Antibody design against a DUF6953 family protein

The target is a DUF6953 family protein from Pseudomonadota, or possibly one domain of it. Its binding site brings together helices, strands and loops.

Target sequence: MKATASDAAAWMKNFIESNAILYQEVAVGEIIRQFGDHLSTVNSNGNLAISAAVLKVFNTITGNDVVWVRSERMWRKRQPYDSPGRQQP

The starting antibody Fv, which is the first lead: VH: QVQLQQSGSELVRPGASVKLSCKASGYTFTSGSIHWVKQRPGQGLEWIGTIYPLKGYIYYDEKFKNKATLTVDTSSSTAFMQLSSLTSEDSAVYFCTRETFESGGVGGFDYWGQGTLVTVSA VL: QAVVTQESALTTSPGETVTLTCRSSTGAGGDYSYWNWVQEKPDHFFTGLIGDNNIRFPGVPARFSGSLIGHKAALTITGAQTEDESVYFCALDSFGYYVFGGGTKLTVL

Predicted complex (target, then binder):
Amino acid sequence: MKATASDAAAWMKNFIESNAILYQEVAVGEIIRQFGDHLSTVNSNGNLAISAAVLKVFNTITGNDVVWVRSERMWRKRQPYDSPGRQQP
Amino acid sequence: QVQLQQSGSELVRPGASVKLSCKASGYTFTSGSIHWVKQRPGQGLEWIGTIYPLKGYIYYDEKFKNKATLTVDTSSSTAFMQLSSLTSEDSAVYFCTRETFESGGVGGFDYWGQGTLVTVSA
Amino acid sequence: QAVVTQESALTTSPGETVTLTCRSSTGAGGDYSYWNWVQEKPDHFFTGLIGDNNIRFPGVPARFSGSLIGHKAALTITGAQTEDESVYFCALDSFGYYVFGGGTKLTVL
Repeated sequence: MKATASDAAAWMKNFIESNAILYQEVAVGEIIRQFGDHLSTVNSNGNLAISAAVLKVFNTITGNDVVWVRSERMWRKRQPYDSPGRQQP
Repeated sequence: QVQLQQSGSELVRPGASVKLSCKASGYTFTSGSIHWVKQRPGQGLEWIGTIYPLKGYIYYDEKFKNKATLTVDTSSSTAFMQLSSLTSEDSAVYFCTRETFESGGVGGFDYWGQGTLVTVSA
Repeated sequence: QAVVTQESALTTSPGETVTLTCRSSTGAGGDYSYWNWVQEKPDHFFTGLIGDNNIRFPGVPARFSGSLIGHKAALTITGAQTEDESVYFCALDSFGYYVFGGGTKLTVL
């Protein structure tokens, strides 16, 4: 039985809860290793990336509590200084 | 009154290196990033890479990772791009542009420098 | 790596509505992927128009709007003016990495 997008998304959420920070490249590597490469894709820049299905579930289960930090290519919990929205500098 | 002022044109020989500068003013330099873009005559734009002055994170397009080196001097609010091992394919106008959330925008390139012409000639 | 494709040229008239489009060879955007639009006027004078698919940068005239239509990004100029004659580039931002289109030359006659 293959792992689902929900399995990978839950792992991402739990990783952030436990480790505070999740780098995208760490997430891609671990999702492939733990859940399988069917949950990965190649993005428009040709880089290995997390599948859209996983990211959609992840965004749903984390809501406004988790942000994407562009400069560091990582997710973390929202902080008081963050701007509205998921994407941060 | 955001401004990105780029250094003057360069005429260089093949095999040499060149270092271009981009001085930012009118905003908090560390609040966003500086991106570099290449335009050859009659051609579109190629994204080279970005540097985030606050912590020094750097990301390159794969095509340029062995060609361009990005640095910043936060004390002078200046970004730099060094191009190495120059060939005729490097002859182009090079632009710096910024990405910041400070001006009420989200991602993308709101302000651009005037461009620096690099001509590689034997 | 994705290829971003734009119309090479379009012609419109003052007062008309015109739509420029961009498409990526790897599909439309999604979470963490956003379209941007930039205007190039003569002598390499670049200014940003739209970020994050549909957000006008401060100072950009309201006649410019960005949207997603099907599998394409679109820049719509509602009531084109003669000064809008320019080359327009789109860029696809995926997790902070950018790919530009080839540019659309808009002529306003």

HC and LC mark the binder's heavy and light chains, each numbered sequentially. The site includes target Q24, E25, N43 to N47, L55, N59, W68, R70 to R73, W75, R86 and Q87. Every structure and binding effect here comes from a prediction model, and none is measured.

1. What happens with HC Y59W + LC Y32Q + LC G96E? The design scores below the start. Originally, HC Y59 touches target S71 and R73, LC G96 hydrogen-bonds to target R73 through its backbone, and LC Y32 lies against target L55, N59, W68, W75 and R86. The variant has no reliable pose, so no change can be singled out.

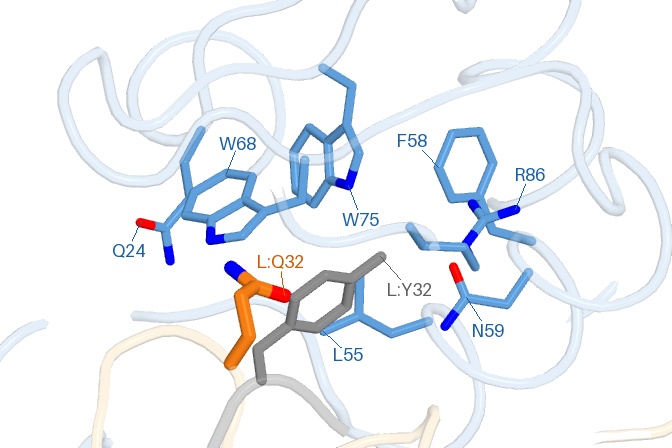
LC Y32Q near target L55, N59, W68 and W75, with the old side chain gray, the new one orange and target residues blue. Each close-up shows one of several predicted models, with close polar atoms joined by dashes; the description keeps to bonds found in a majority of the models.

2. Does removing a hydroxyl, with HC Y57F, matter? Predicted binding is stronger, and this becomes the current lead. The CDR-H2 ring stays against target E72 but loses its hydrogen bond there and its contact with target S71. Elsewhere HC D61 reaches target N45 and LC Y34 reaches target Q87, so the gain may reflect a resettled interface.

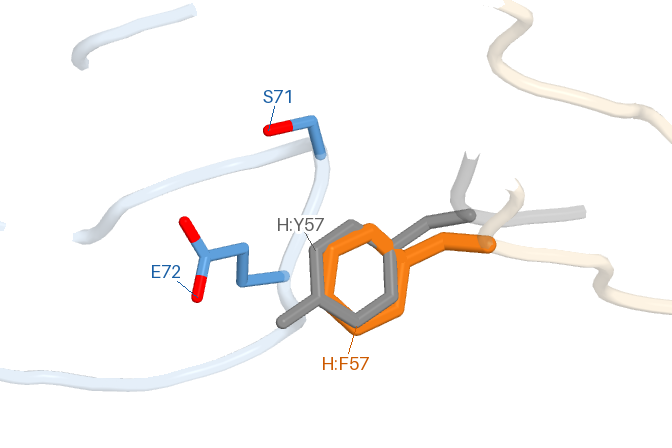
HC Y57F beside target S71 and E72.

3. What about LC D93Q, in CDR-L3? It underperforms badly in silico. The aspartate forms a salt bridge with target R70, and the variant cannot be placed with confidence. Lost charge or a poor fit for the longer side chain could be responsible.

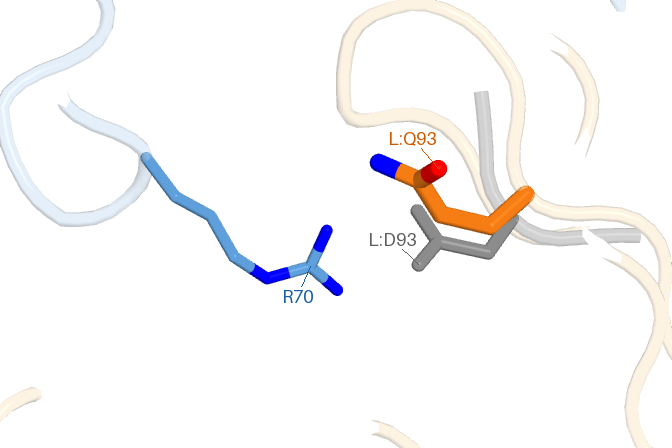
LC D93Q near target R70, with the variant overlaid on the earlier pose.

4. How does LC Y32I fare in CDR-L1? It is predicted to weaken binding. Tyrosine spans target L55, W68 and R86 and hydrogen-bonds to target N59 and W75, whereas isoleucine touches only target A52 and L55. This patch apparently favors a broad ring with a polar tip.

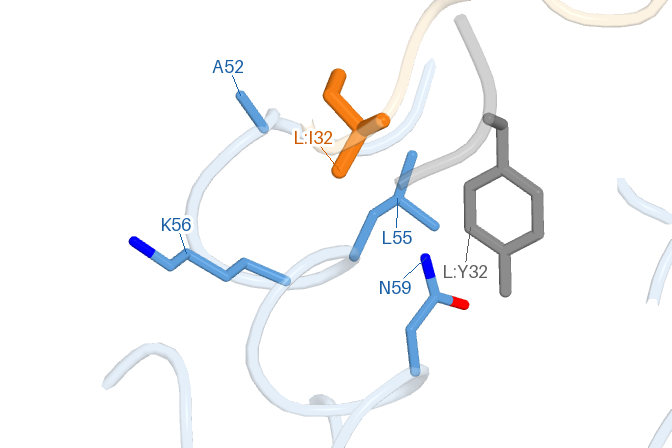
LC Y32I near target A52, L55, K56 and N59, with the old binder overlaid on the new pose.

5. And HC K55I + LC Y34S + LC Y98T? The design scores far below the current lead. It removes the HC K55 salt bridge to target E72, the LC Y34 ring beside target Q87, and the LC Y98 side chain that hydrogen-bonds to target R70. No dependable pose emerges to separate these effects.

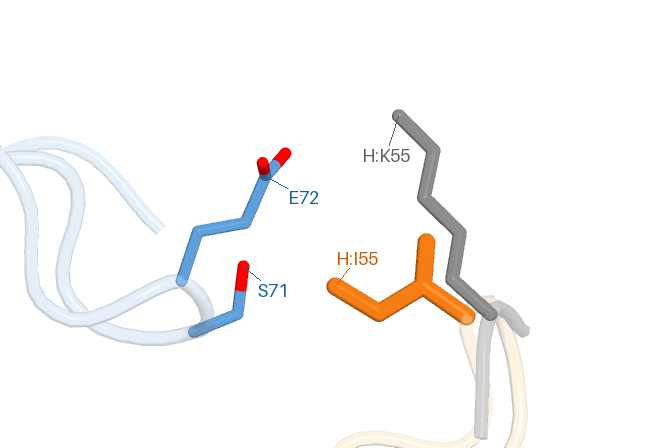
HC K55I near target S71 and E72, with the variant overlaid on the earlier pose.

6. What do the charges of LC Y34R + LC Y97D do? Together they outperform the current lead in silico and are kept. LC Y97 rests against target N45 and R73; aspartate keeps the N45 contact, forms a salt bridge with R73 and hydrogen-bonds to target N43 and N47. LC R34 trades target Q87 for the like-charged R70. The aspartate looks the better chemical match, though it is not tested alone.

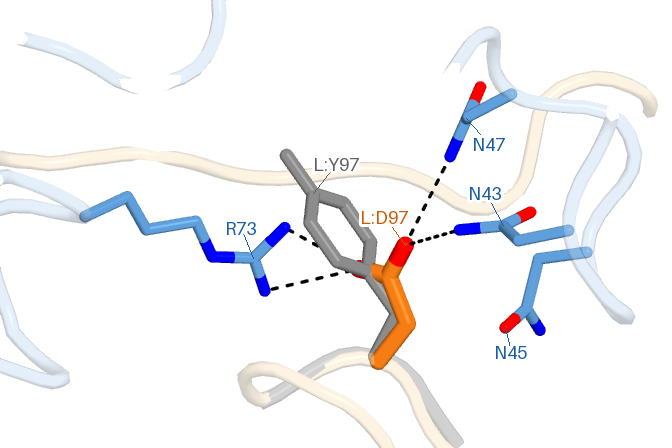
LC Y97D among target N43, N45, N47 and R73.

7. Where does HC F57R + LC G96N take us? Predicted binding is much weaker. HC R57 turns the ring's contact with target E72 into a salt bridge. LC N96 keeps glycine's backbone bond to target R73 and adds contact with target R70, but its neighbors suffer: LC F95 loses its bond to target R73, and LC D97 its bond to target N47. A side chain at LC 96 may strain the loop, although the changes are not separated.

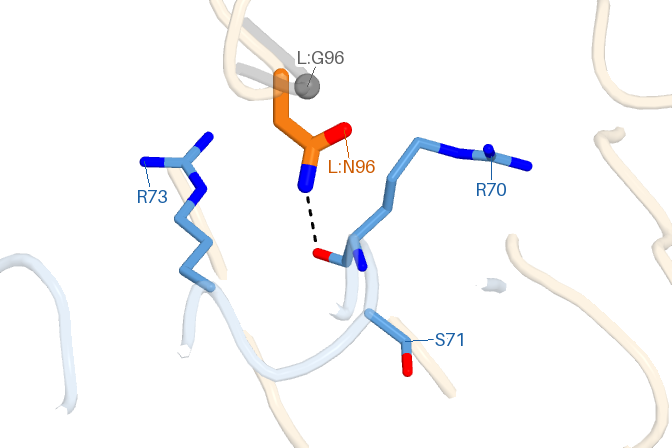
LC G96N beside target R70, S71 and R73.

8. Is LC F95I an even swap of hydrophobic residues? It scores far below the current lead. Isoleucine still touches target L55 and W68, but the backbone hydrogen bond to target R73 disappears, as does the contact of LC Y32 with target W75. Branching right next to the backbone may distort this part of CDR-L3.

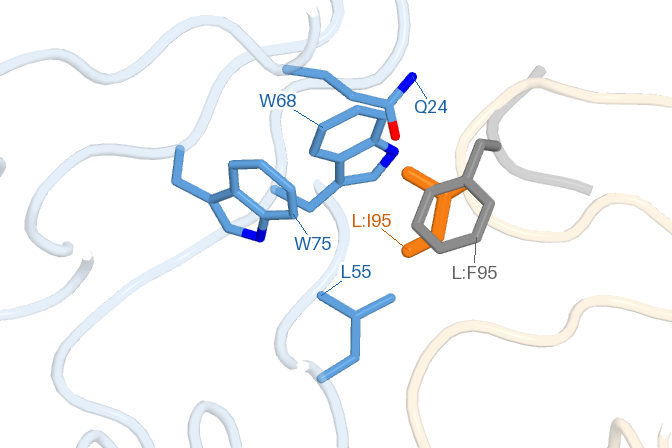
LC F95I among target Q24, L55, W68 and W75.

9. What does proline do, in LC R34P? Predicted binding is essentially unchanged, so arginine stays. Proline makes no lasting target contact, while HC F101 regains contact with target R70. Arginine beside that like charge seems to contribute little, which hints that LC D97 drove the gain in design 6.

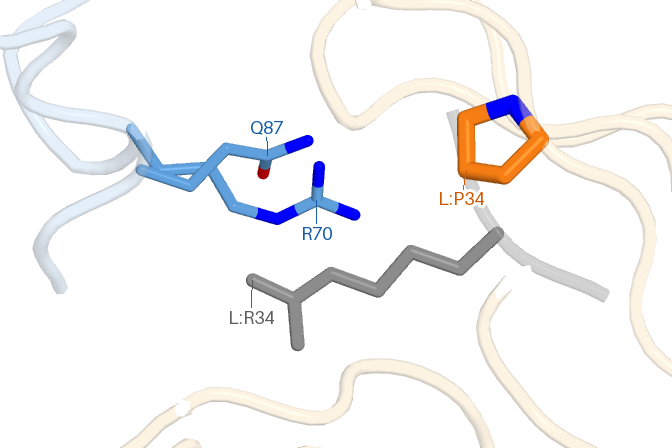
LC R34P near target R70 and Q87.

10. How about LC S94E? It is predicted to strengthen binding and is carried forward. In the current lead the serine has no consistent partner. Glutamate touches target N43 and hydrogen-bonds to target S44, including its backbone, so extra reach toward this polar loop plausibly helps.

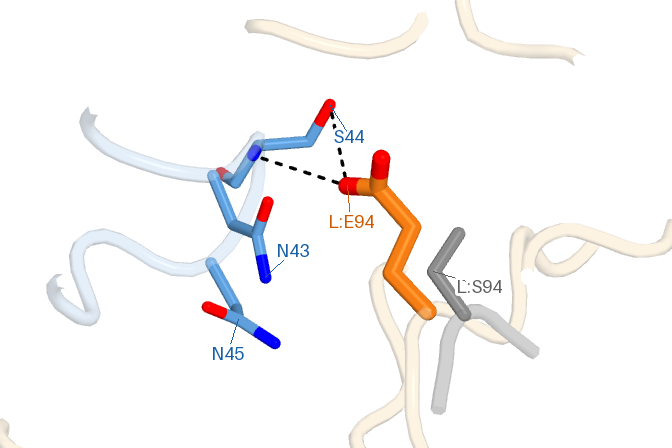
LC S94E beside target N43, S44 and N45.

11. What follows from LC R34W + LC D93S? The pair scores above the current lead and replaces it. Tryptophan removes the like charge near target R70 and lies against both R70 and Q87. Serine gives up the salt bridge to R70, as does HC E99, while HC Y52 engages target R73. Neither change is isolated, but the LC 93 salt bridge is dispensable here, so charge alone may not explain design 3.

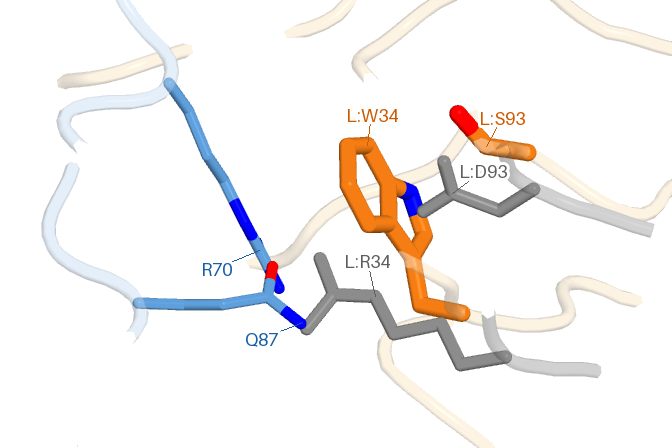
LC R34W + LC D93S near target R70 and Q87.

12. Now, HC K55Y + HC E102I? This design underperforms by a wide margin in silico. The HC 55 salt bridge to target E72 is gone, and tyrosine instead meets target S6 and D7, outside the site, suggesting a shifted pose. HC E102 only grazes target P89, and isoleucine finds no steady partner. Losing the lysine is the likelier cause.

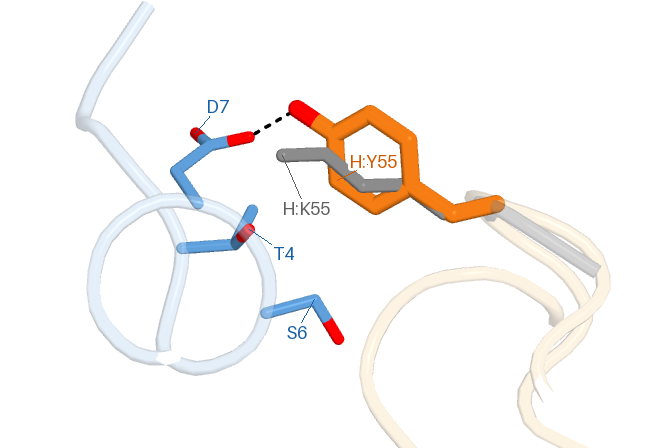
HC K55Y near target T4, S6 and D7, with the old binder overlaid on the new pose.

13. What of HC F57E + LC S33T + LC Y98F? Predicted binding drops sharply. HC E57 puts a negative charge where the ring met the acidic target E72. LC T33 merely brushes target Q87, losing serine's backbone hydrogen bond, while LC F98 keeps the backbone bond to target N45. Repulsion is a plausible cause, but any of these changes could contribute.

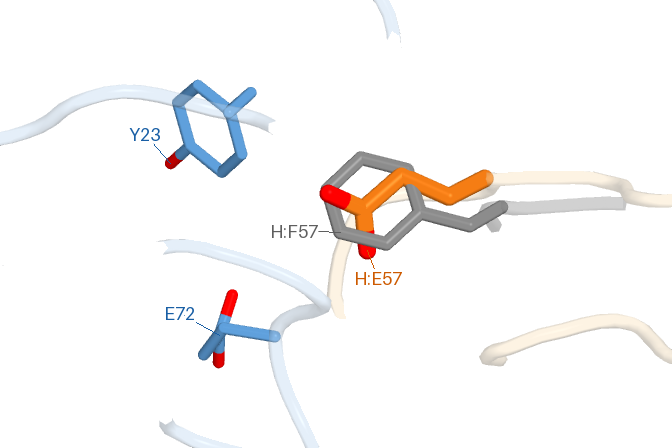
HC F57E near target Y23 and E72.

14. What does LC Y98I do alone? It scores far below the current lead. Both residues hydrogen-bond to target N45 through the backbone, so the contacts do not explain the drop. The tyrosine may support the binder's own loop structure.

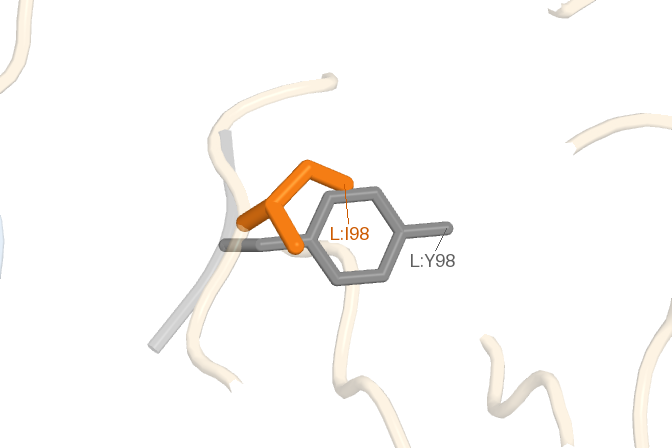
LC Y98I, with no target residue close enough to draw.

15. How does HC F57R + LC W34Y + LC F95L compare? It outperforms the current lead in silico and is adopted. HC 57 leaves target E72 to lie against target Y23 and form a salt bridge with target E25, a different partner than in design 7. LC Y34 keeps target R70 but lets go of Q87. LC L95 loses target L55, retains W68 and W75, and makes backbone hydrogen bonds to target Q24 and R73. Leucine branches farther out than isoleucine, which may spare the backbone, though the credit cannot be divided.

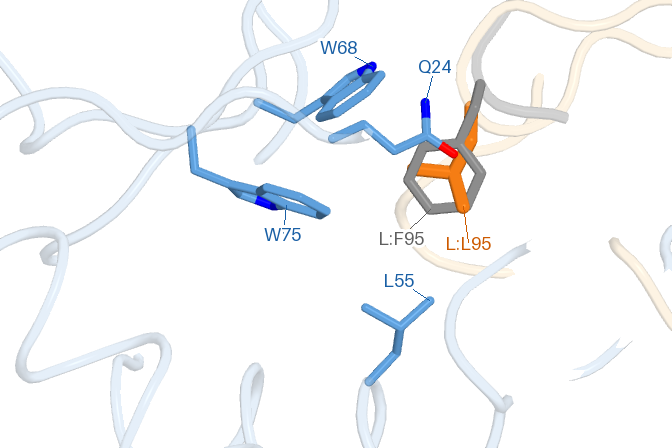
LC F95L among target Q24, L55, W68 and W75.

Design 15 is the overall best, with a confidently modelled interface and far stronger predicted binding than the start. Its net changes are HC Y57R + LC D93S + LC S94E + LC F95L + LC Y97D, with LC 34 back at tyrosine.

Final sequence: VH: QVQLQQSGSELVRPGASVKLSCKASGYTFTSGSIHWVKQRPGQGLEWIGTIYPLKGRIYYDEKFKNKATLTVDTSSSTAFMQLSSLTSEDSAVYFCTRETFESGGVGGFDYWGQGTLVTVSA VL: QAVVTQESALTTSPGETVTLTCRSSTGAGGDYSYWNWVQEKPDHFFTGLIGDNNIRFPGVPARFSGSLIGHKAALTITGAQTEDESVYFCALSELGDYVFGGGTKLTVL

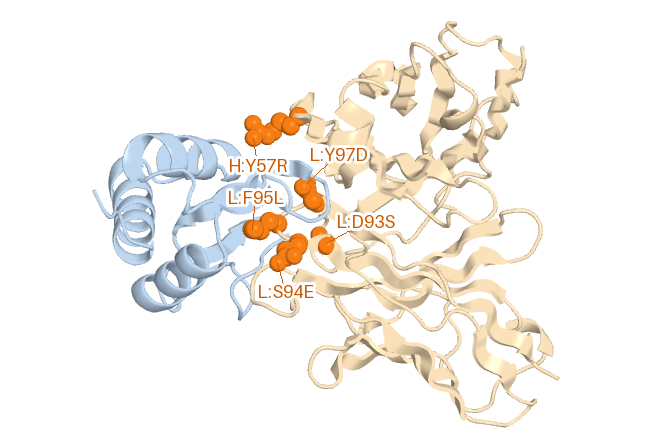
The final complex, with the target pale blue, the binder pale orange and side chains that differ from the start as orange spheres.

What does this target want? The predictions favor tyrosine at LC 32 against target L55, N59, W68 and W75, with leucine or phenylalanine alongside at LC 95. They favor aspartate at LC 97 for target R73 and the nearby asparagines, lysine at HC 55 for target E72 and, in the final combination, arginine at HC 57 for target E25. Glutamate at LC 94 scores well, although its contacts do not persist in the final model. LC 34 tolerates variety, while glycine at LC 96 and tyrosine at LC 98 are best retained. The predictions argue against isoleucine at LC 32, 95 or 98, glutamine at LC 93 and, more tentatively, an acid at HC 57 facing target E72.